# Reading a nanobody interface, side chain by side chain

The starting design was a 123-residue nanobody modelled against a WG repeat-containing protein from Eubacteriales, with all three CDRs in contact. Every structure and outcome here was estimated by computation, and none was measured.

Target: MKTLKKYDSFNSRRYGNPWVAIVSKDGKIDFTCKIGGYTGAYNKGEAGELYVSDPIEGAVYAYGQKDFRGKNGGYEYVQYINGHFMPVDKSNLSLALSNKK

Starting nanobody: QVQLQESGGGLVQPGGSLRLSCAASGDTSNIFSVGWYRQAPGHQRELVAVKLRNGDTYYTESVKGRFTISRDNARKMVYLQMNSLKPEDTAVYYCNANPLYSSGTRLRPEKYWGQGTQVTVSS

The predicted pose of the binder on its target:
Amino acid sequence: MKTLKKYDSFNSRRYGNPWVAIVSKDGKIDFTCKIGGYTGAYNKGEAGELYVSDPIEGAVYAYGQKDFRGKNGGYEYVQYINGHFMPVDKSNLSLALSNKK
Amino acid sequence: QVQLQESGGGLVQPGGSLRLSCAASGDTSNIFSVGWYRQAPGHQRELVAVKLRNGDTYYTESVKGRFTISRDNARKMVYLQMNSLKPEDTAVYYCNANPLYSSGTRLRPEKYWGQGTQVTVSS
Repeated sequence: MKTLKKYDSFNSRRYGNPWVAIVSKDGKIDFTCKIGGYTGAYNKGEAGELYVSDPIEGAVYAYGQKDFRGKNGGYEYVQYINGHFMPVDKSNLSLALSNKK
Repeated sequence: QVQLQESGGGLVQPGGSLRLSCAASGDTSNIFSVGWYRQAPGHQRELVAVKLRNGDTYYTESVKGRFTISRDNARKMVYLQMNSLKPEDTAVYYCNANPLYSSGTRLRPEKYWGQGTQVTVSS
């Protein structure tokens, strides 16, 4: 289990639950694959950590919150490199996916 | 529950090839990824290759271009084709399967492991 993001608290009724998913090599986000989770009681807005259970070297992950993923509540990309989640700018996503190890 | 059994290890000269096989039995419907790890004496177990259920593959840098992971879902088999073998590839190779986690739970389901197969590349 490796922490991707820490949340002090959140309003789950307004912002939805924290989520993480792997990004396929073709750039699609597979929301059906449960590859991680949140350590808090997200339905009650409790503090916690968003994690990936078994991160893969070179894989790209997306994370965010459901229901409010508009321009102000969108989602972020990270790549798992040398044991760390490194931010991936959206403009560099195709390169990050093509260089997966 | 899933049981994994490896085969295909052995002694090979540098530059040679081996194909490892991993037979899975039991209920494989909840498997997110399959893969191969290896462990040399005095070293930690390291990821070699992984294949996700969506078909994407990932390799550690030292084997990229030489090793190929593949899967036969109908026969419940996972393979590792190892080409251009080097002495540093000498290790016990383990087949691995990772189940999906349930939504909204803190469960850390156990990974499934085979018992390992020895690969020795002698100069």

Numbering runs sequentially along each chain, without an antibody scheme. In the nanobody's CDR1, F32 rested on target C33 and I35. CDR2 met target I22, K25, T32 and the stretch around I56, while CDR3 ran along target C33 to I35 and reached S53 and D54. Each mutant was made from the template, the best design so far, and compared with it. Residues are the nanobody's unless marked as the target's.

## The CDR2 face and neighbouring CDR3

The first mutant combined V50L and Y58I in CDR2. V50 had touched target I56, and Y58 had covered target I56, G58 and A59. The mutant was predicted to bind far less avidly than the template. It had no reliable placement, so either edit could have spoiled the fit.

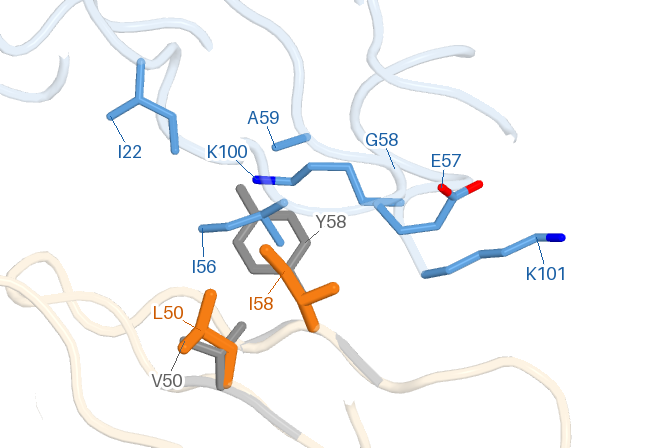
Y58I and V50L on the template's pose near target I56, G58 and A59, with old side chains gray, new ones orange and target residues blue. In every panel, a dashed line is a polar contact in that particular model; the text counts only contacts that most of the models share.

Y58H came next, with S103Y in CDR3, where serine had only grazed target K34. These edits probably left the binder holding far less tightly. No trustworthy pose emerged, and their effects could not be separated.

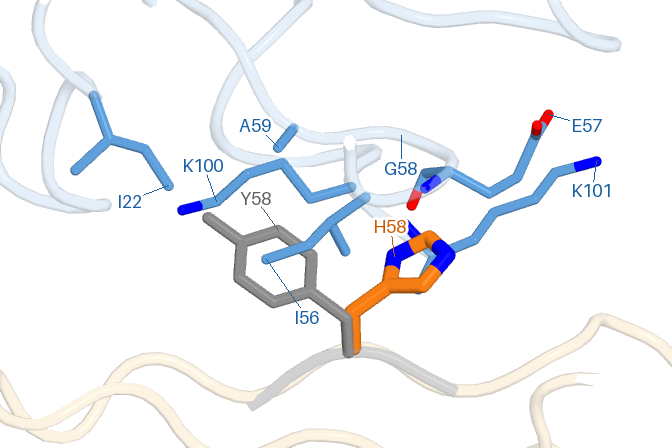
Y58H on the template's pose near target I56, G58 and A59.

N98R and Y101W both changed CDR3. N98 had brushed target D54. Y101 had lain against target K34, I35 and S53, hydrogen-bonding to S53 and, backbone to backbone, to K34. Predicted binding was judged better, and this mutant became the template. R98 hydrogen-bonded to the target D54 backbone. W101 kept the backbone bond and spread over target I35, G36 and G37, while F32 gained target I22. A broad indole may suit the flat surface that glycines offer, though neither edit was tested alone.

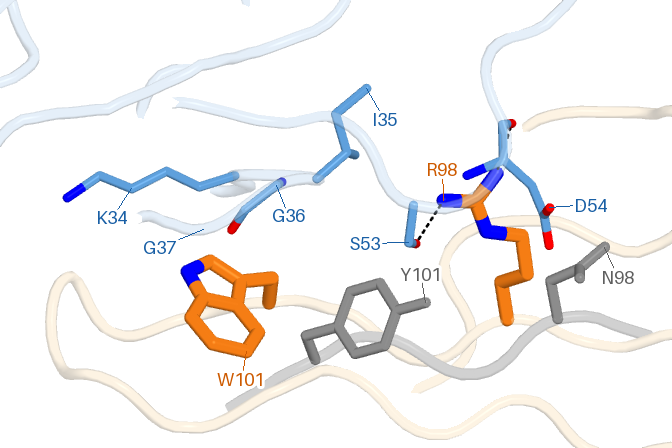
Y101W and N98R beside target K34 to G37, S53 and D54.

## CDR3 residues 104 to 108, with CDR2

Y58S was joined by G104L and R108P. Y58 had contacted target K25, I56 and A59, the G104 backbone had bonded to target Y38, and R108 had touched target M1. This mutant likely lost heavily on binding. Its position was uncertain, and either ring loss or a constrained loop might explain the result.

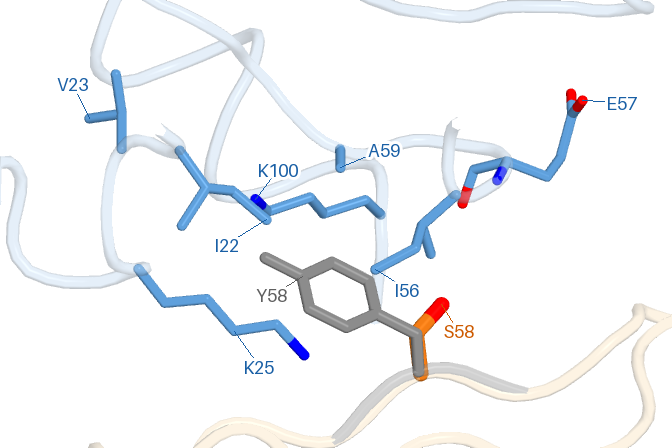
Y58S on the template's pose near target K25, I56 and A59.

V50F, T105I and R108Q replaced residues that had met target I56, skimmed target Y38 and Y42, and touched target M1, respectively. In a word, the prediction was worse, and by far. With no dependable pose, the cause stayed open.

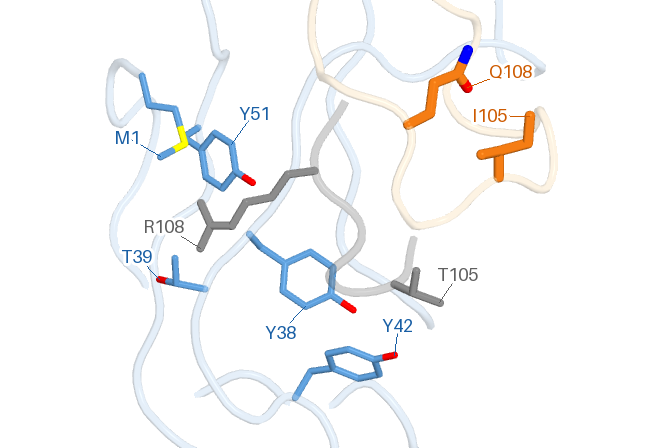
R108Q and T105I on the template's pose near target M1, Y38 and Y42.

G104V and T105V altered the same neighbours of target Y38. The mutant was expected to bind about as avidly as the template, which was retained. Neither valine made steady contact, and W101 lost target G37, suggesting that these peripheral contacts were dispensable.

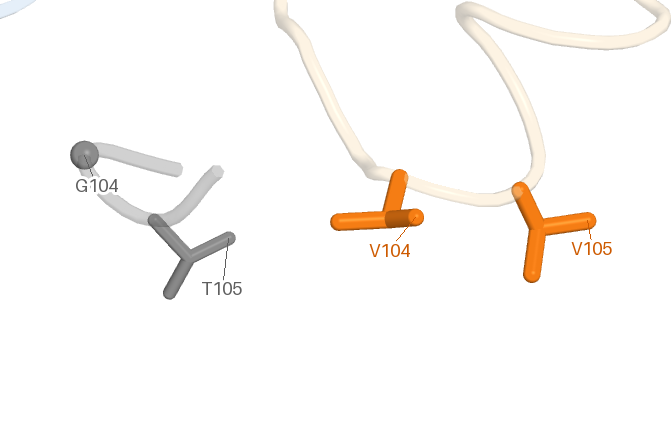
G104V and T105V with the old binder laid onto the new pose and no target residue close enough to draw.

## CDR1, CDR2 and the flanking CDR3

F32W, T57L and S103H spanned all three CDRs. F32 had contacted target I22, C33 and I35, the T57 backbone had bonded to target K25, and S103 had lacked a steady partner. The edits probably tightened binding, and all were carried forward. W32 and L57 kept their predecessors' contacts, and H103 brushed target F31 and K34. N54 gained a hydrogen bond to target S24, Y58 regained target G58, and R98 formed a salt bridge with target D54, while contacts from V50, L52 and W101 loosened. The benefit may have come from this general resettling.

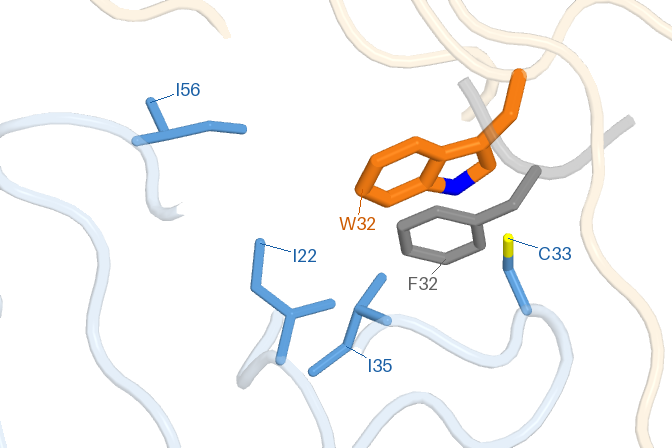
F32W beside target I22, C33 and I35.

Y58H was then made alone, replacing the tyrosine that lay across target K25, I56, G58 and A59. Computed binding was judged far worse. No convincing pose remained. Histidine's smaller, more polar ring presumably covered this largely nonpolar patch poorly.

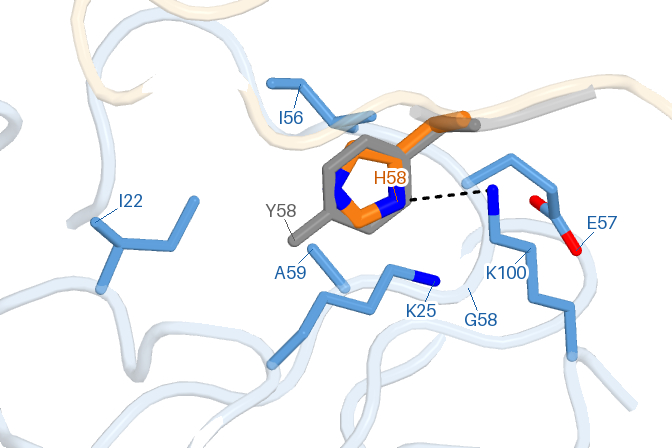
Y58H near target K25, I56, G58 and A59.

Y58L changed that tyrosine again, alongside R98F and W101Q. R98 had touched target I56 and paired with target D54, and W101 had lain along target K34. The mutant likely lost by a wide margin. It could not be placed reliably, perhaps because several contacts were disturbed together.

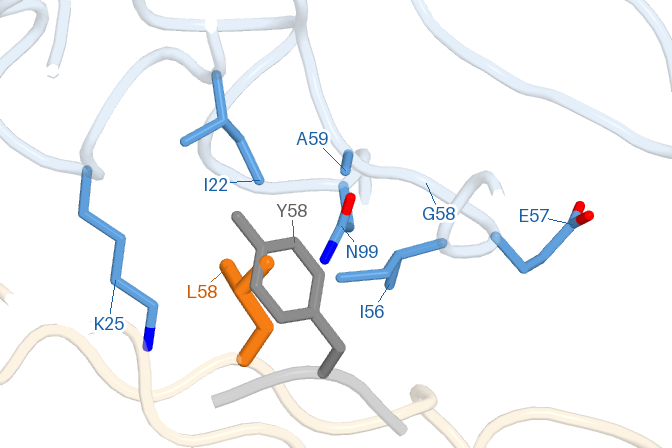
Y58L near target K25, I56, G58 and A59.

L52Y enlarged a CDR2 leucine that had only skimmed target I22 and I56. The predicted verdict was much worse. The pose became uncertain, possibly because tyrosine needed more room than was available: light contact need not mean spare space.

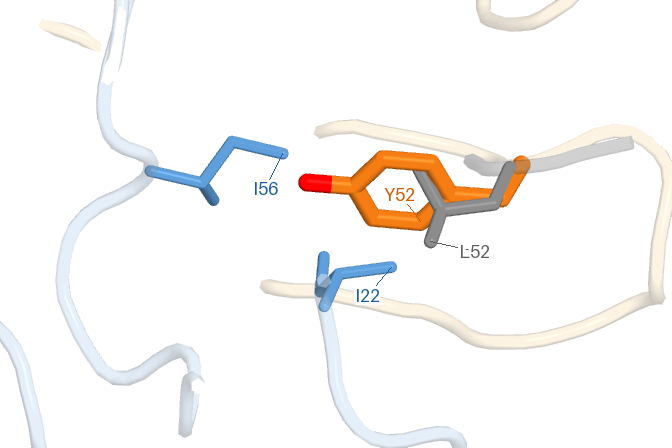
L52Y on the template's pose near target I22 and I56.

L57P came with S102A and R108M. The L57 backbone had bonded to target K25, while S102 and R108 had grazed target K34 and S53, respectively. The mutant was expected to bind far less avidly. It lacked a credible pose. Proline has no amide hydrogen and restricts the backbone, making it a plausible but unproven cause.

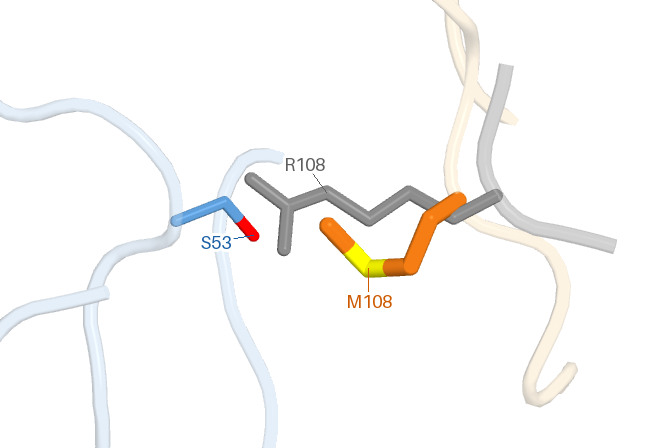
R108M on the template's pose near target S53.

W32L removed the ring resting on target I22, C33 and I35. It probably left binding far weaker. L32 kept target C33 and I35 but lost I22, and the pose shifted, with V50 regaining target I56 and N54 losing its bond to target S24. Leucine was perhaps too small to seat the binder as an aromatic ring had.

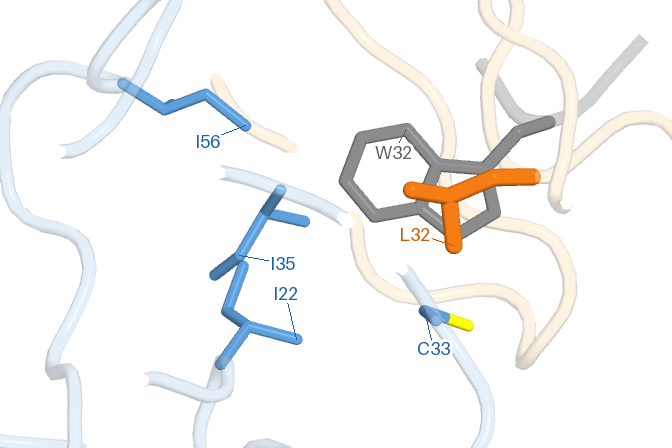
W32L beside target I22, C33 and I35.

L57M, Y58S and H103Y altered the residue bonded to target K25, the tyrosine over target I56 to A59, and the histidine brushing target F31 and K34. Predicted binding was judged far worse. No reliable pose was found, consistent with a need for Y58, although the other edits could have contributed.

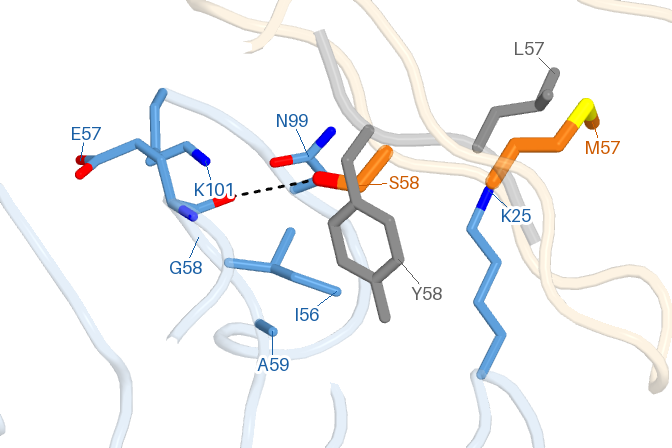
Y58S and L57M near target K25, I56, G58 and A59.

## CDR3 beside target D54, and CDR2 again

R98Y replaced the arginine that had touched target I56 and formed a salt bridge with target D54. It likely won on binding by a large margin, and became the template. Y98 lay against target D54, and the T105 backbone gained a bond to target K34, while W32 lost target I22 and N54 lost target S24. These contacts did not fully explain the gain, though the ring may have settled CDR3 more favorably.

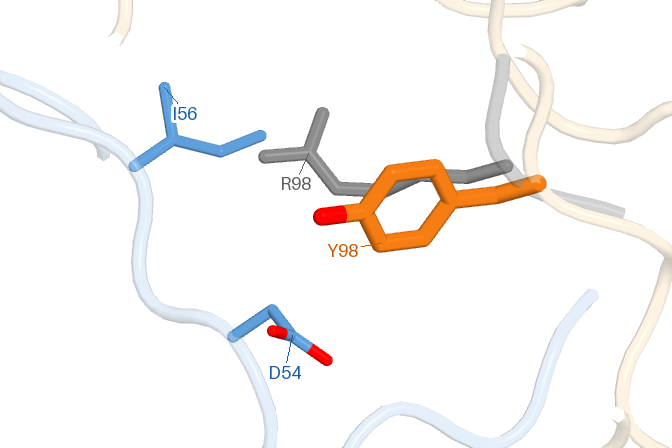
R98Y beside target D54 and I56.

L52M, Y98N and W101E followed. L52 had skimmed target I22 and I56, Y98 had rested on target D54, and W101 had covered target K34, I35, G36 and S53. In short, the prediction was far worse. No pose was dependable, plausibly because polar side chains had replaced both CDR3 rings.

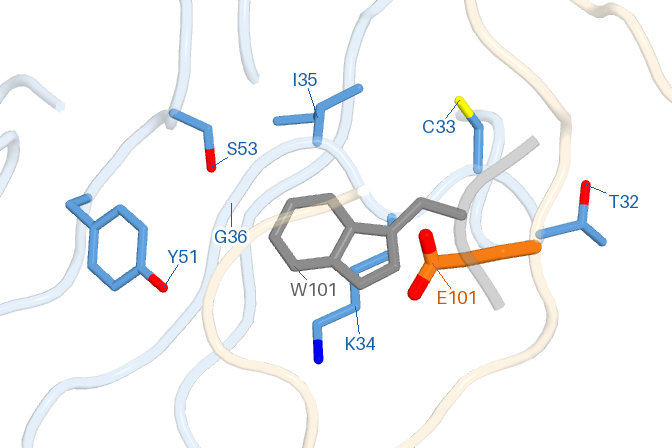
W101E near target K34, I35, G36 and S53.

V50A, Y58F and L100F changed a light contact with target I56, the cover over target K25 and I56 to A59, and a contact with target C33. The mutant was expected to bind far less avidly. Its placement was uncertain, and the missing tyrosine hydroxyl could not be singled out.

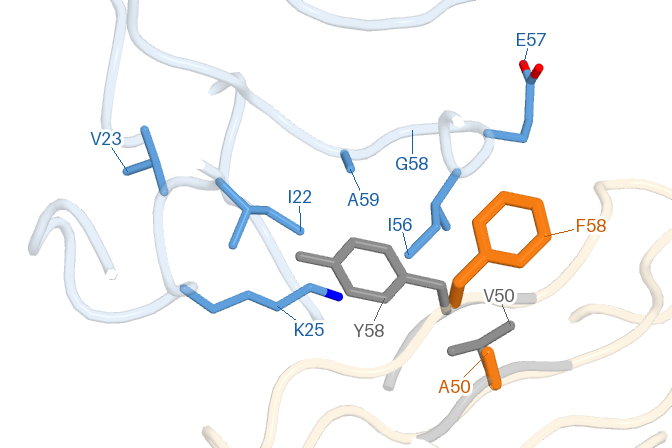
Y58F and V50A on the template's pose near target K25, I56, G58 and A59.

## The whole interface

The best design carried F32W, T57L, N98Y, Y101W and S103H. It had a confidently modelled interface and was predicted to bind far better than the start.

Final nanobody: QVQLQESGGGLVQPGGSLRLSCAASGDTSNIWSVGWYRQAPGHQRELVAVKLRNGDLYYTESVKGRFTISRDNARKMVYLQMNSLKPEDTAVYYCNAYPLWSHGTRLRPEKYWGQGTQVTVSS

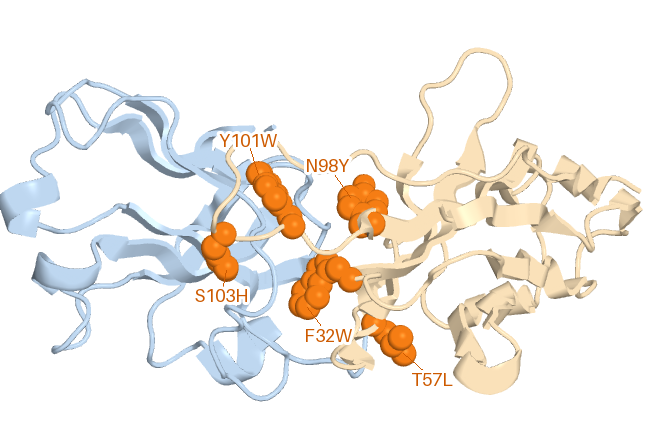
The final complex, with the target pale blue, the binder pale orange and side chains differing from the start as orange spheres.

The predictions favored aromatic side chains at the main contacts: tryptophan at 32 against target C33, tyrosine at 58 across target K25, I56, G58 and A59, and tyrosine at 98 against target D54. Tryptophan at 101, along target K34 to G36, also belonged to the favored set, though it was never tested alone. Around these, the final model had backbone bonds from L57 to target K25 and from W101 and T105 to target K34, plus salt bridges from R108 and K111 to target D54.

Positions 104 and 105 tolerated valine in an earlier template. The predictions argued most directly against leucine at 32, tyrosine at 52 and histidine at 58. Every mutant that replaced Y58 or V50 fared far worse, although V50 was only ever changed alongside other residues.